The target was a HEPN domain-containing protein from Rhodothermales: MSETSKSGEDPTEALLQKANQALDDASYLLEDDRVEAAMNRAYYAAFHAARAALLTEGEEPTSHAGILSRFSYHFVRTGRISEEVGKVLARAETDRNRADYDAFSVFEIQAAEDLVGDVSQFIEAVGQVIKNHRE

The starting nanobody, numbered sequentially along its chain, was: QVQLQESGGGLVQPGGSLRLSCAASGSISSFLSTGWYRQDPGKGRELVALIFKSGSTRYAGSVKGRFTISRDNAKNTVYLEMSSLKPEDTAVYYCNAVLYSRGSGYQSFWGQGTQVTVSS

Here is the predicted structure of the unmutated complex.
Amino acid sequence: MSETSKSGEDPTEALLQKANQALDDASYLLEDDRVEAAMNRAYYAAFHAARAALLTEGEEPTSHAGILSRFSYHFVRTGRISEEVGKVLARAETDRNRADYDAFSVFEIQAAEDLVGDVSQFIEAVGQVIKNHRE
Amino acid sequence: QVQLQESGGGLVQPGGSLRLSCAASGSISSFLSTGWYRQDPGKGRELVALIFKSGSTRYAGSVKGRFTISRDNAKNTVYLEMSSLKPEDTAVYYCNAVLYSRGSGYQSFWGQGTQVTVSS
Repeated sequence: MSETSKSGEDPTEALLQKANQALDDASYLLEDDRVEAAMNRAYYAAFHAARAALLTEGEEPTSHAGILSRFSYHFVRTGRISEEVGKVLARAETDRNRADYDAFSVFEIQAAEDLVGDVSQFIEAVGQVIKNHRE
Repeated sequence: QVQLQESGGGLVQPGGSLRLSCAASGSISSFLSTGWYRQDPGKGRELVALIFKSGSTRYAGSVKGRFTISRDNAKNTVYLEMSSLKPEDTAVYYCNAVLYSRGSGYQSFWGQGTQVTVSS
């Protein structure tokens, strides 16, 4: 049985809700000075939103590299999402990897605030793409 | 509730300059981001420039080196200095602000837009 039909919600909207919730969690963590945790949540927010966009193209890549590649193909290279906004996925992944695996990395709260800002703009751009697809 | 009011648009010749202003009703130093988008008729809005709470900036590749975003926190105003304007910069320019609070979550606010036309 598919997990996507449990509440009767559209799977694309469910992923957008997960993206918005993860971004809210990131901001909550920043208010408590939990900088690395916030960056991790911002990364998941960006990737949930990217997956929502890819569902409108009938795609469900199973790896982070696949998500990056297919998102660029469908949305960035076509001009549907600007190159600067599209870079947020790679930026979020880089920052999350450093936070997770670099024992000596130190992140300033401003860097995490900037990442959250980048991701909020990314989610807005994705929302516009999804809205246009459905009209 | 934040209100944003753009001004400074107009008609200029190619190579000309304009300064757009966006006056906010709230304290812009507390906004997560403020910035400018532009829109051609029948198309989606395109990011032009952002300034974050930290002061960090982002620019679309098409405007890098020609446009500068800045802010004056005392006046609650964000500026876009546009130089070396090209016909493809013709659009309605919208100011955007994003806020976060624990009670309300993320809120995005938009101005009504100001027309910029670059034509010989």

All structures and effects on binding described here came from computation, not experiment.

## Round 1: S54→P

The first change was S54→P in the nanobody's CDR2, where serine touched target Q110 and hydrogen-bonded to target D114. Predicted affinity was far lower, and no reliable complex emerged. Proline lacks a hydroxyl and restricts the backbone, either of which may have hurt. The starting design remained the template, the best design so far and the basis for the next change.

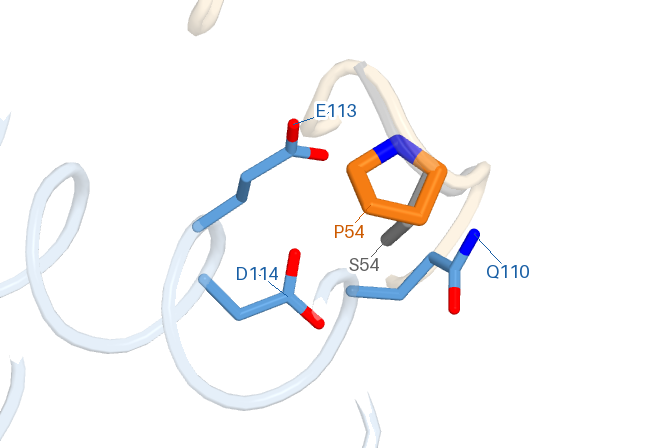
S54→P laid onto the template's pose, with the old side chain gray, the new one orange and target Q110, E113 and D114 blue. Only one of the repeated predictions is pictured each time, with dashes for its possible hydrogen bonds; the text follows the consensus of the predictions, so the two can differ.

## Round 2: R58→N

R58→N replaced a CDR2 arginine that formed a salt bridge with target D118 but also lay near the target's positive R91. This was predicted to impair binding severely, and the nanobody could not be placed with confidence. Losing the bridge probably outweighed any relief from repulsion.

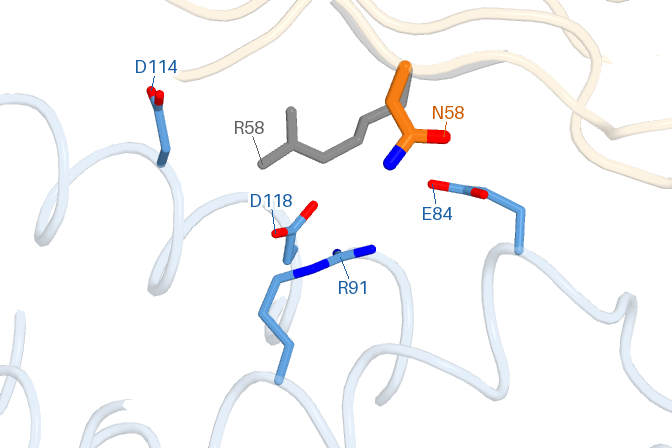
R58→N laid onto the template's pose, with target E84, R91 and D118.

## Round 3: S33→G

In CDR1, S33→G removed a serine that hydrogen-bonded to target Q121. Predicted affinity was much lower, with no dependable binding geometry. Glycine may have both cost that bond and loosened the loop.

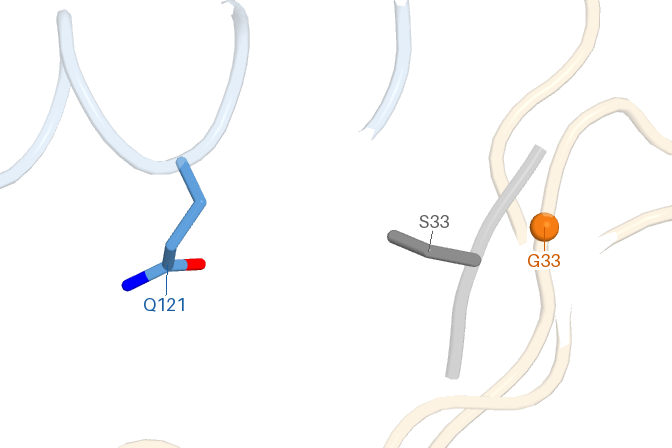
S33→G beside target Q121.

## Round 4: F52→K

F52→K exchanged a CDR2 ring that rested against target D114, G117 and D118. The change was predicted to impair binding greatly, and the complex became uncertain. Despite the nearby acids, a long, flexible lysine may have fitted poorly against the helix surface at G117.

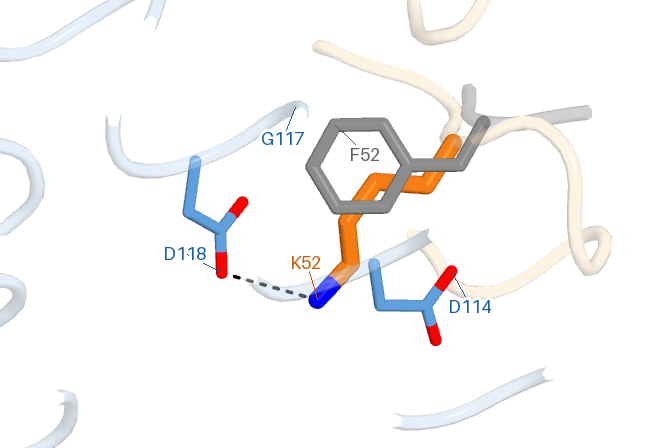
F52→K with target D114, G117 and D118.

## Round 5: R58→D

R58→D reversed the charge of the arginine paired with target D118. Predicted affinity was far lower. No trustworthy pose was found, but aspartate would be expected to repel D118, turning an attraction into a penalty.

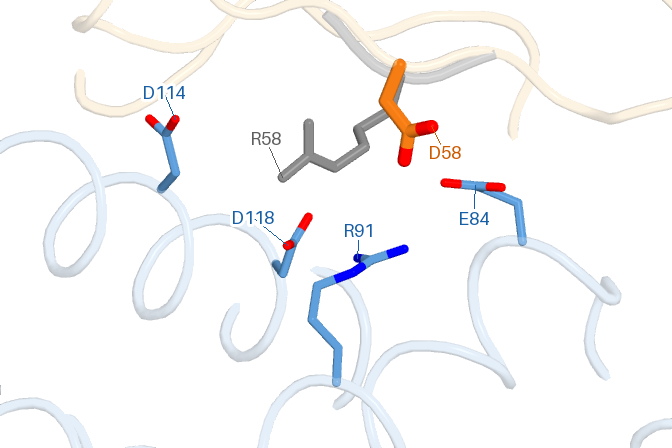
R58→D laid onto the template's pose, near target E84, R91 and D118.

## Round 6: Y59→A

Y59→A trimmed a CDR2 tyrosine that only grazed target E84. Predicted affinity was essentially unchanged. Alanine also brushed E84, and binder R58 gained a contact with that residue. The ring apparently contributed little, and the template kept its tyrosine.

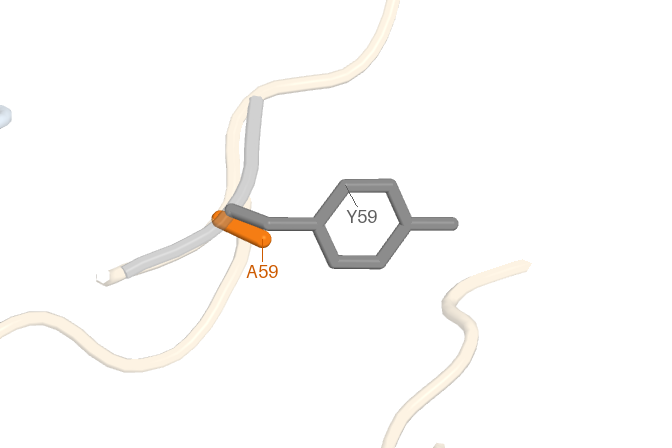
Y59→A, with no target residue close enough to draw.

## Round 7: F52→W

F52→W enlarged the ring lying over target D114, G117 and D118. It was predicted to impair binding sharply, leaving no convincing arrangement of the two proteins. Together with lysine, this suggested limited room for long or bulky replacements.

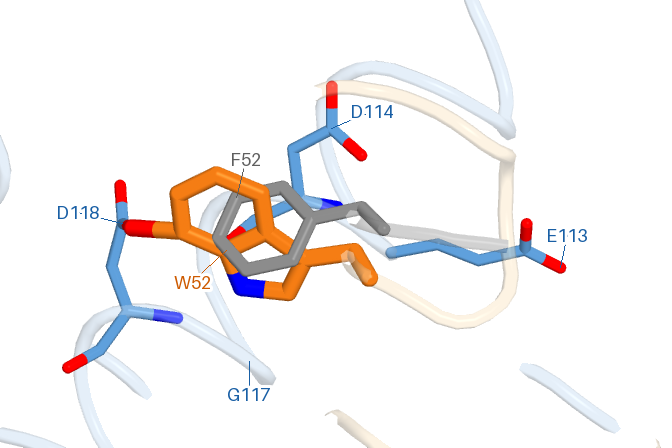
F52→W with target E113, D114, G117 and D118.

## Round 8: S54→Y

S54→Y put an aromatic residue in place of the serine contacting target Q110 and D114. Predicted affinity was lower. Tyrosine made only a glancing contact with target E113 and lost both original interactions. Its hydroxyl probably sat too far out to replace serine's bond to D114, a bond that proline could not offer either.

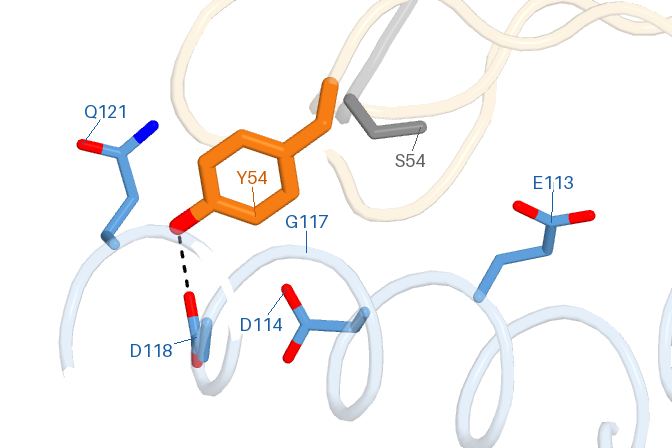
S54→Y, with the old binder laid onto the new pose near target E113 and D114.

## Round 9: Y106→V

Y106→V shortened a CDR3 residue that touched target L23, S27, V116 and S120 and hydrogen-bonded to S27. The change was predicted to improve binding. Valine lay against target L23 and D24, its backbone hydrogen-bonded to D24, and binder K53 gained contact with target E113. A compact hydrophobic side chain may have let the loop settle better, despite touching less of the target. This variant became the template.

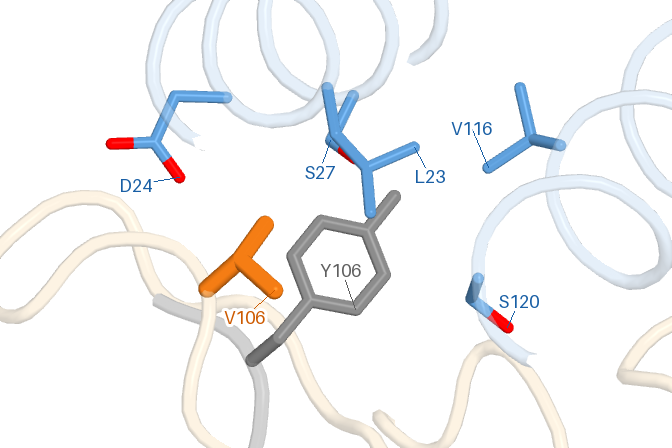
Y106→V with target L23, D24, S27, V116 and S120.

## Round 10: F52→S

F52→S swapped the ring covering target D114, G117 and D118 for a small polar group. Predicted affinity stayed about level. Serine touched D114 and hydrogen-bonded to it, perhaps making up for the lost ring without needing the room that lysine or tryptophan would, although those were tried on the earlier template. F52 was retained.

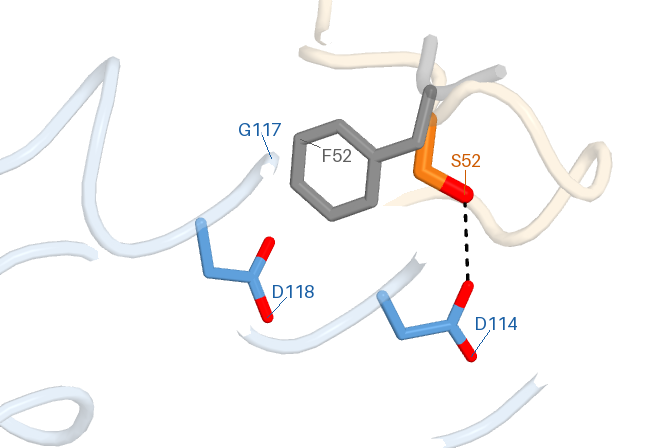
F52→S beside target D114, G117 and D118.

## Round 11: L32→F

In CDR1, L32→F replaced a leucine resting on target V116. Predicted affinity was much lower. Phenylalanine reached target L30 and E113 as well as V116, but the nanobody shifted. Binder F52 and S54 gained interactions with target E113, and binder K53 formed a salt bridge with target E31. Meanwhile, binder L50 left target Q121, and F52 left target D114 and G117. The larger ring probably displaced contacts worth more than those it created.

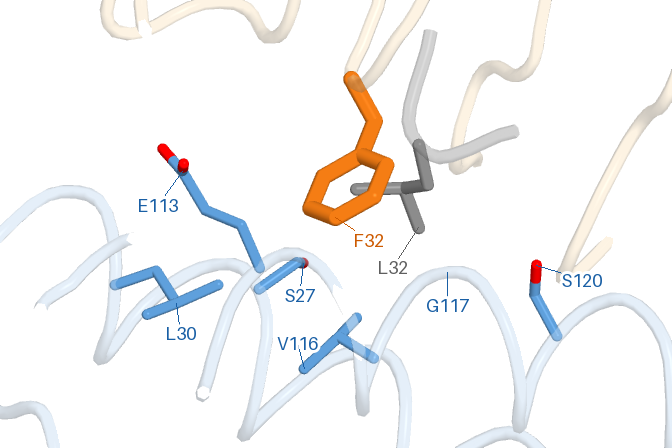
L32→F with target L30, E113 and V116.

## Round 12: V106→N

V106→N placed an amide where valine met target L23 and D24. This was predicted to impair binding heavily, and no clear pose remained. Valine and tyrosine both offered L23 a nonpolar surface, which asparagine probably could not supply.

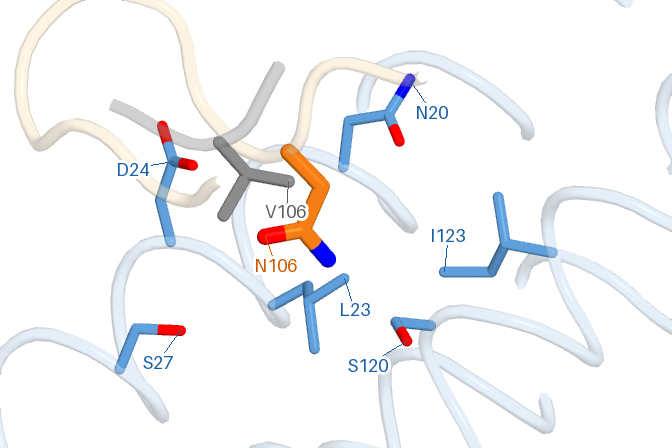
V106→N laid onto the template's pose, near target L23, D24 and S27.

## Round 13: K53→F

K53→F replaced the CDR2 lysine that now touched target E113. Predicted affinity was far lower, and the nanobody's placement became unreliable. An uncharged ring may have suited this acidic surface less well than a flexible, positive side chain.

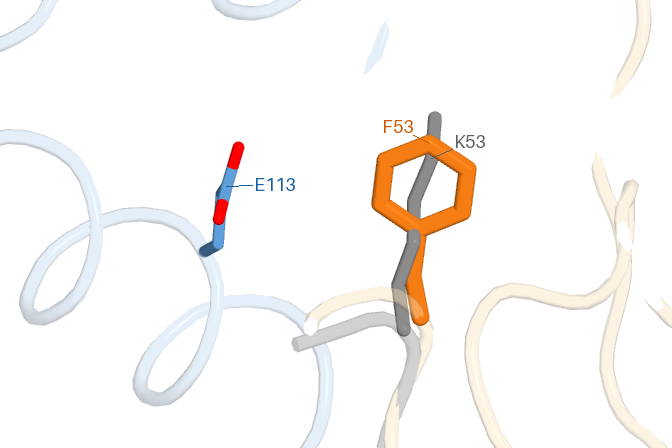
K53→F beside target E113.

## Round 14: G35→L

G35→L added a side chain at a CDR1 position with no consistent target contact. It was predicted to impair binding severely, and no credible complex resulted. Direct contacts did not explain this, though leucine might have crowded the binder residues around target Q121.

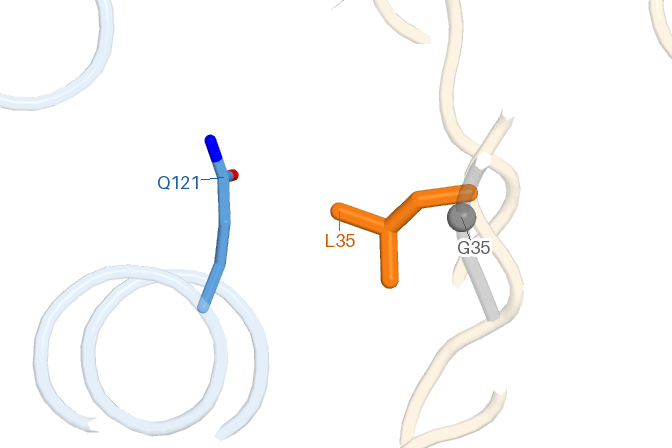
G35→L with target Q121.

## Round 15: R58→N

R58→N was tried again, now alongside V106, removing the salt-bridge partner of target D118. Predicted affinity was again much lower. This time a pose was available, in which asparagine merely skimmed target E84, while binder F52 lost its contact and S56 its hydrogen bond with target D114. Arginine therefore seemed to help hold neighbouring CDR2 residues in place.

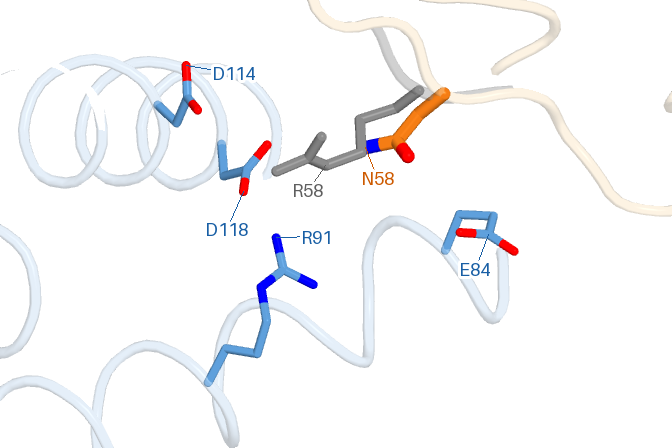
R58→N with target E84, R91, D114 and D118.

## Round 16: S108→Y

S108→Y enlarged a CDR3 serine that hydrogen-bonded to target E124. Predicted affinity was higher. Tyrosine lay against target S120 and E124 and hydrogen-bonded to the backbone of S120. Binder S54, R58 and W110 also gained contacts with target E113, R91 and E124, respectively. The ring likely filled space that serine had left open while still offering a hydroxyl, and the change was kept.

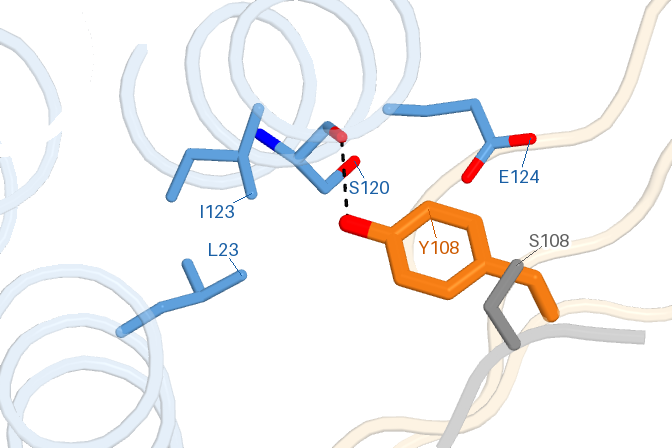
S108→Y with target L23, S120, I123 and E124.

## What the target wants from a binder

The best design carried Y106→V and S108→Y, with a confidently modelled interface and far higher predicted affinity than the start: QVQLQESGGGLVQPGGSLRLSCAASGSISSFLSTGWYRQDPGKGRELVALIFKSGSTRYAGSVKGRFTISRDNAKNTVYLEMSSLKPEDTAVYYCNAVLYSRGSGVQYFWGQGTQVTVSS

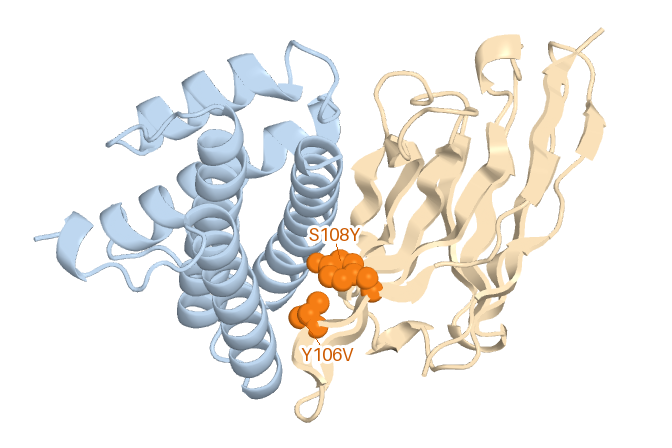
The final complex, with the target pale blue, the binder pale orange and the changed side chains V106 and Y108 as orange spheres.

The predictions favored a binder fitted closely to an acidic, helical surface. Target Q121 took hydrogen bonds from binder S33, Y37 and N96, with L50 alongside. Target D114 paired with the binder's small, polar S54 and S56, while target E113 and D118 favored positive side chains at binder positions 53 and 58. Binder position 52 accepted phenylalanine or serine, and leucine at 32 suited target V116.

In CDR3, the predictions favored a compact hydrophobic residue at 106 against target L23, and tyrosine at 108 reaching target S120. Binder Y100 lay along the helix around target S27, and binder R102 formed salt bridges with target E31 and D32, though neither position was varied.

The predictions argued against neutralizing or reversing the charge at binder position 58, replacing the serines at 33 and 54, or putting asparagine at 106. They also disfavored extra bulk at 32 and 35, lysine or tryptophan at 52, and phenylalanine at 53.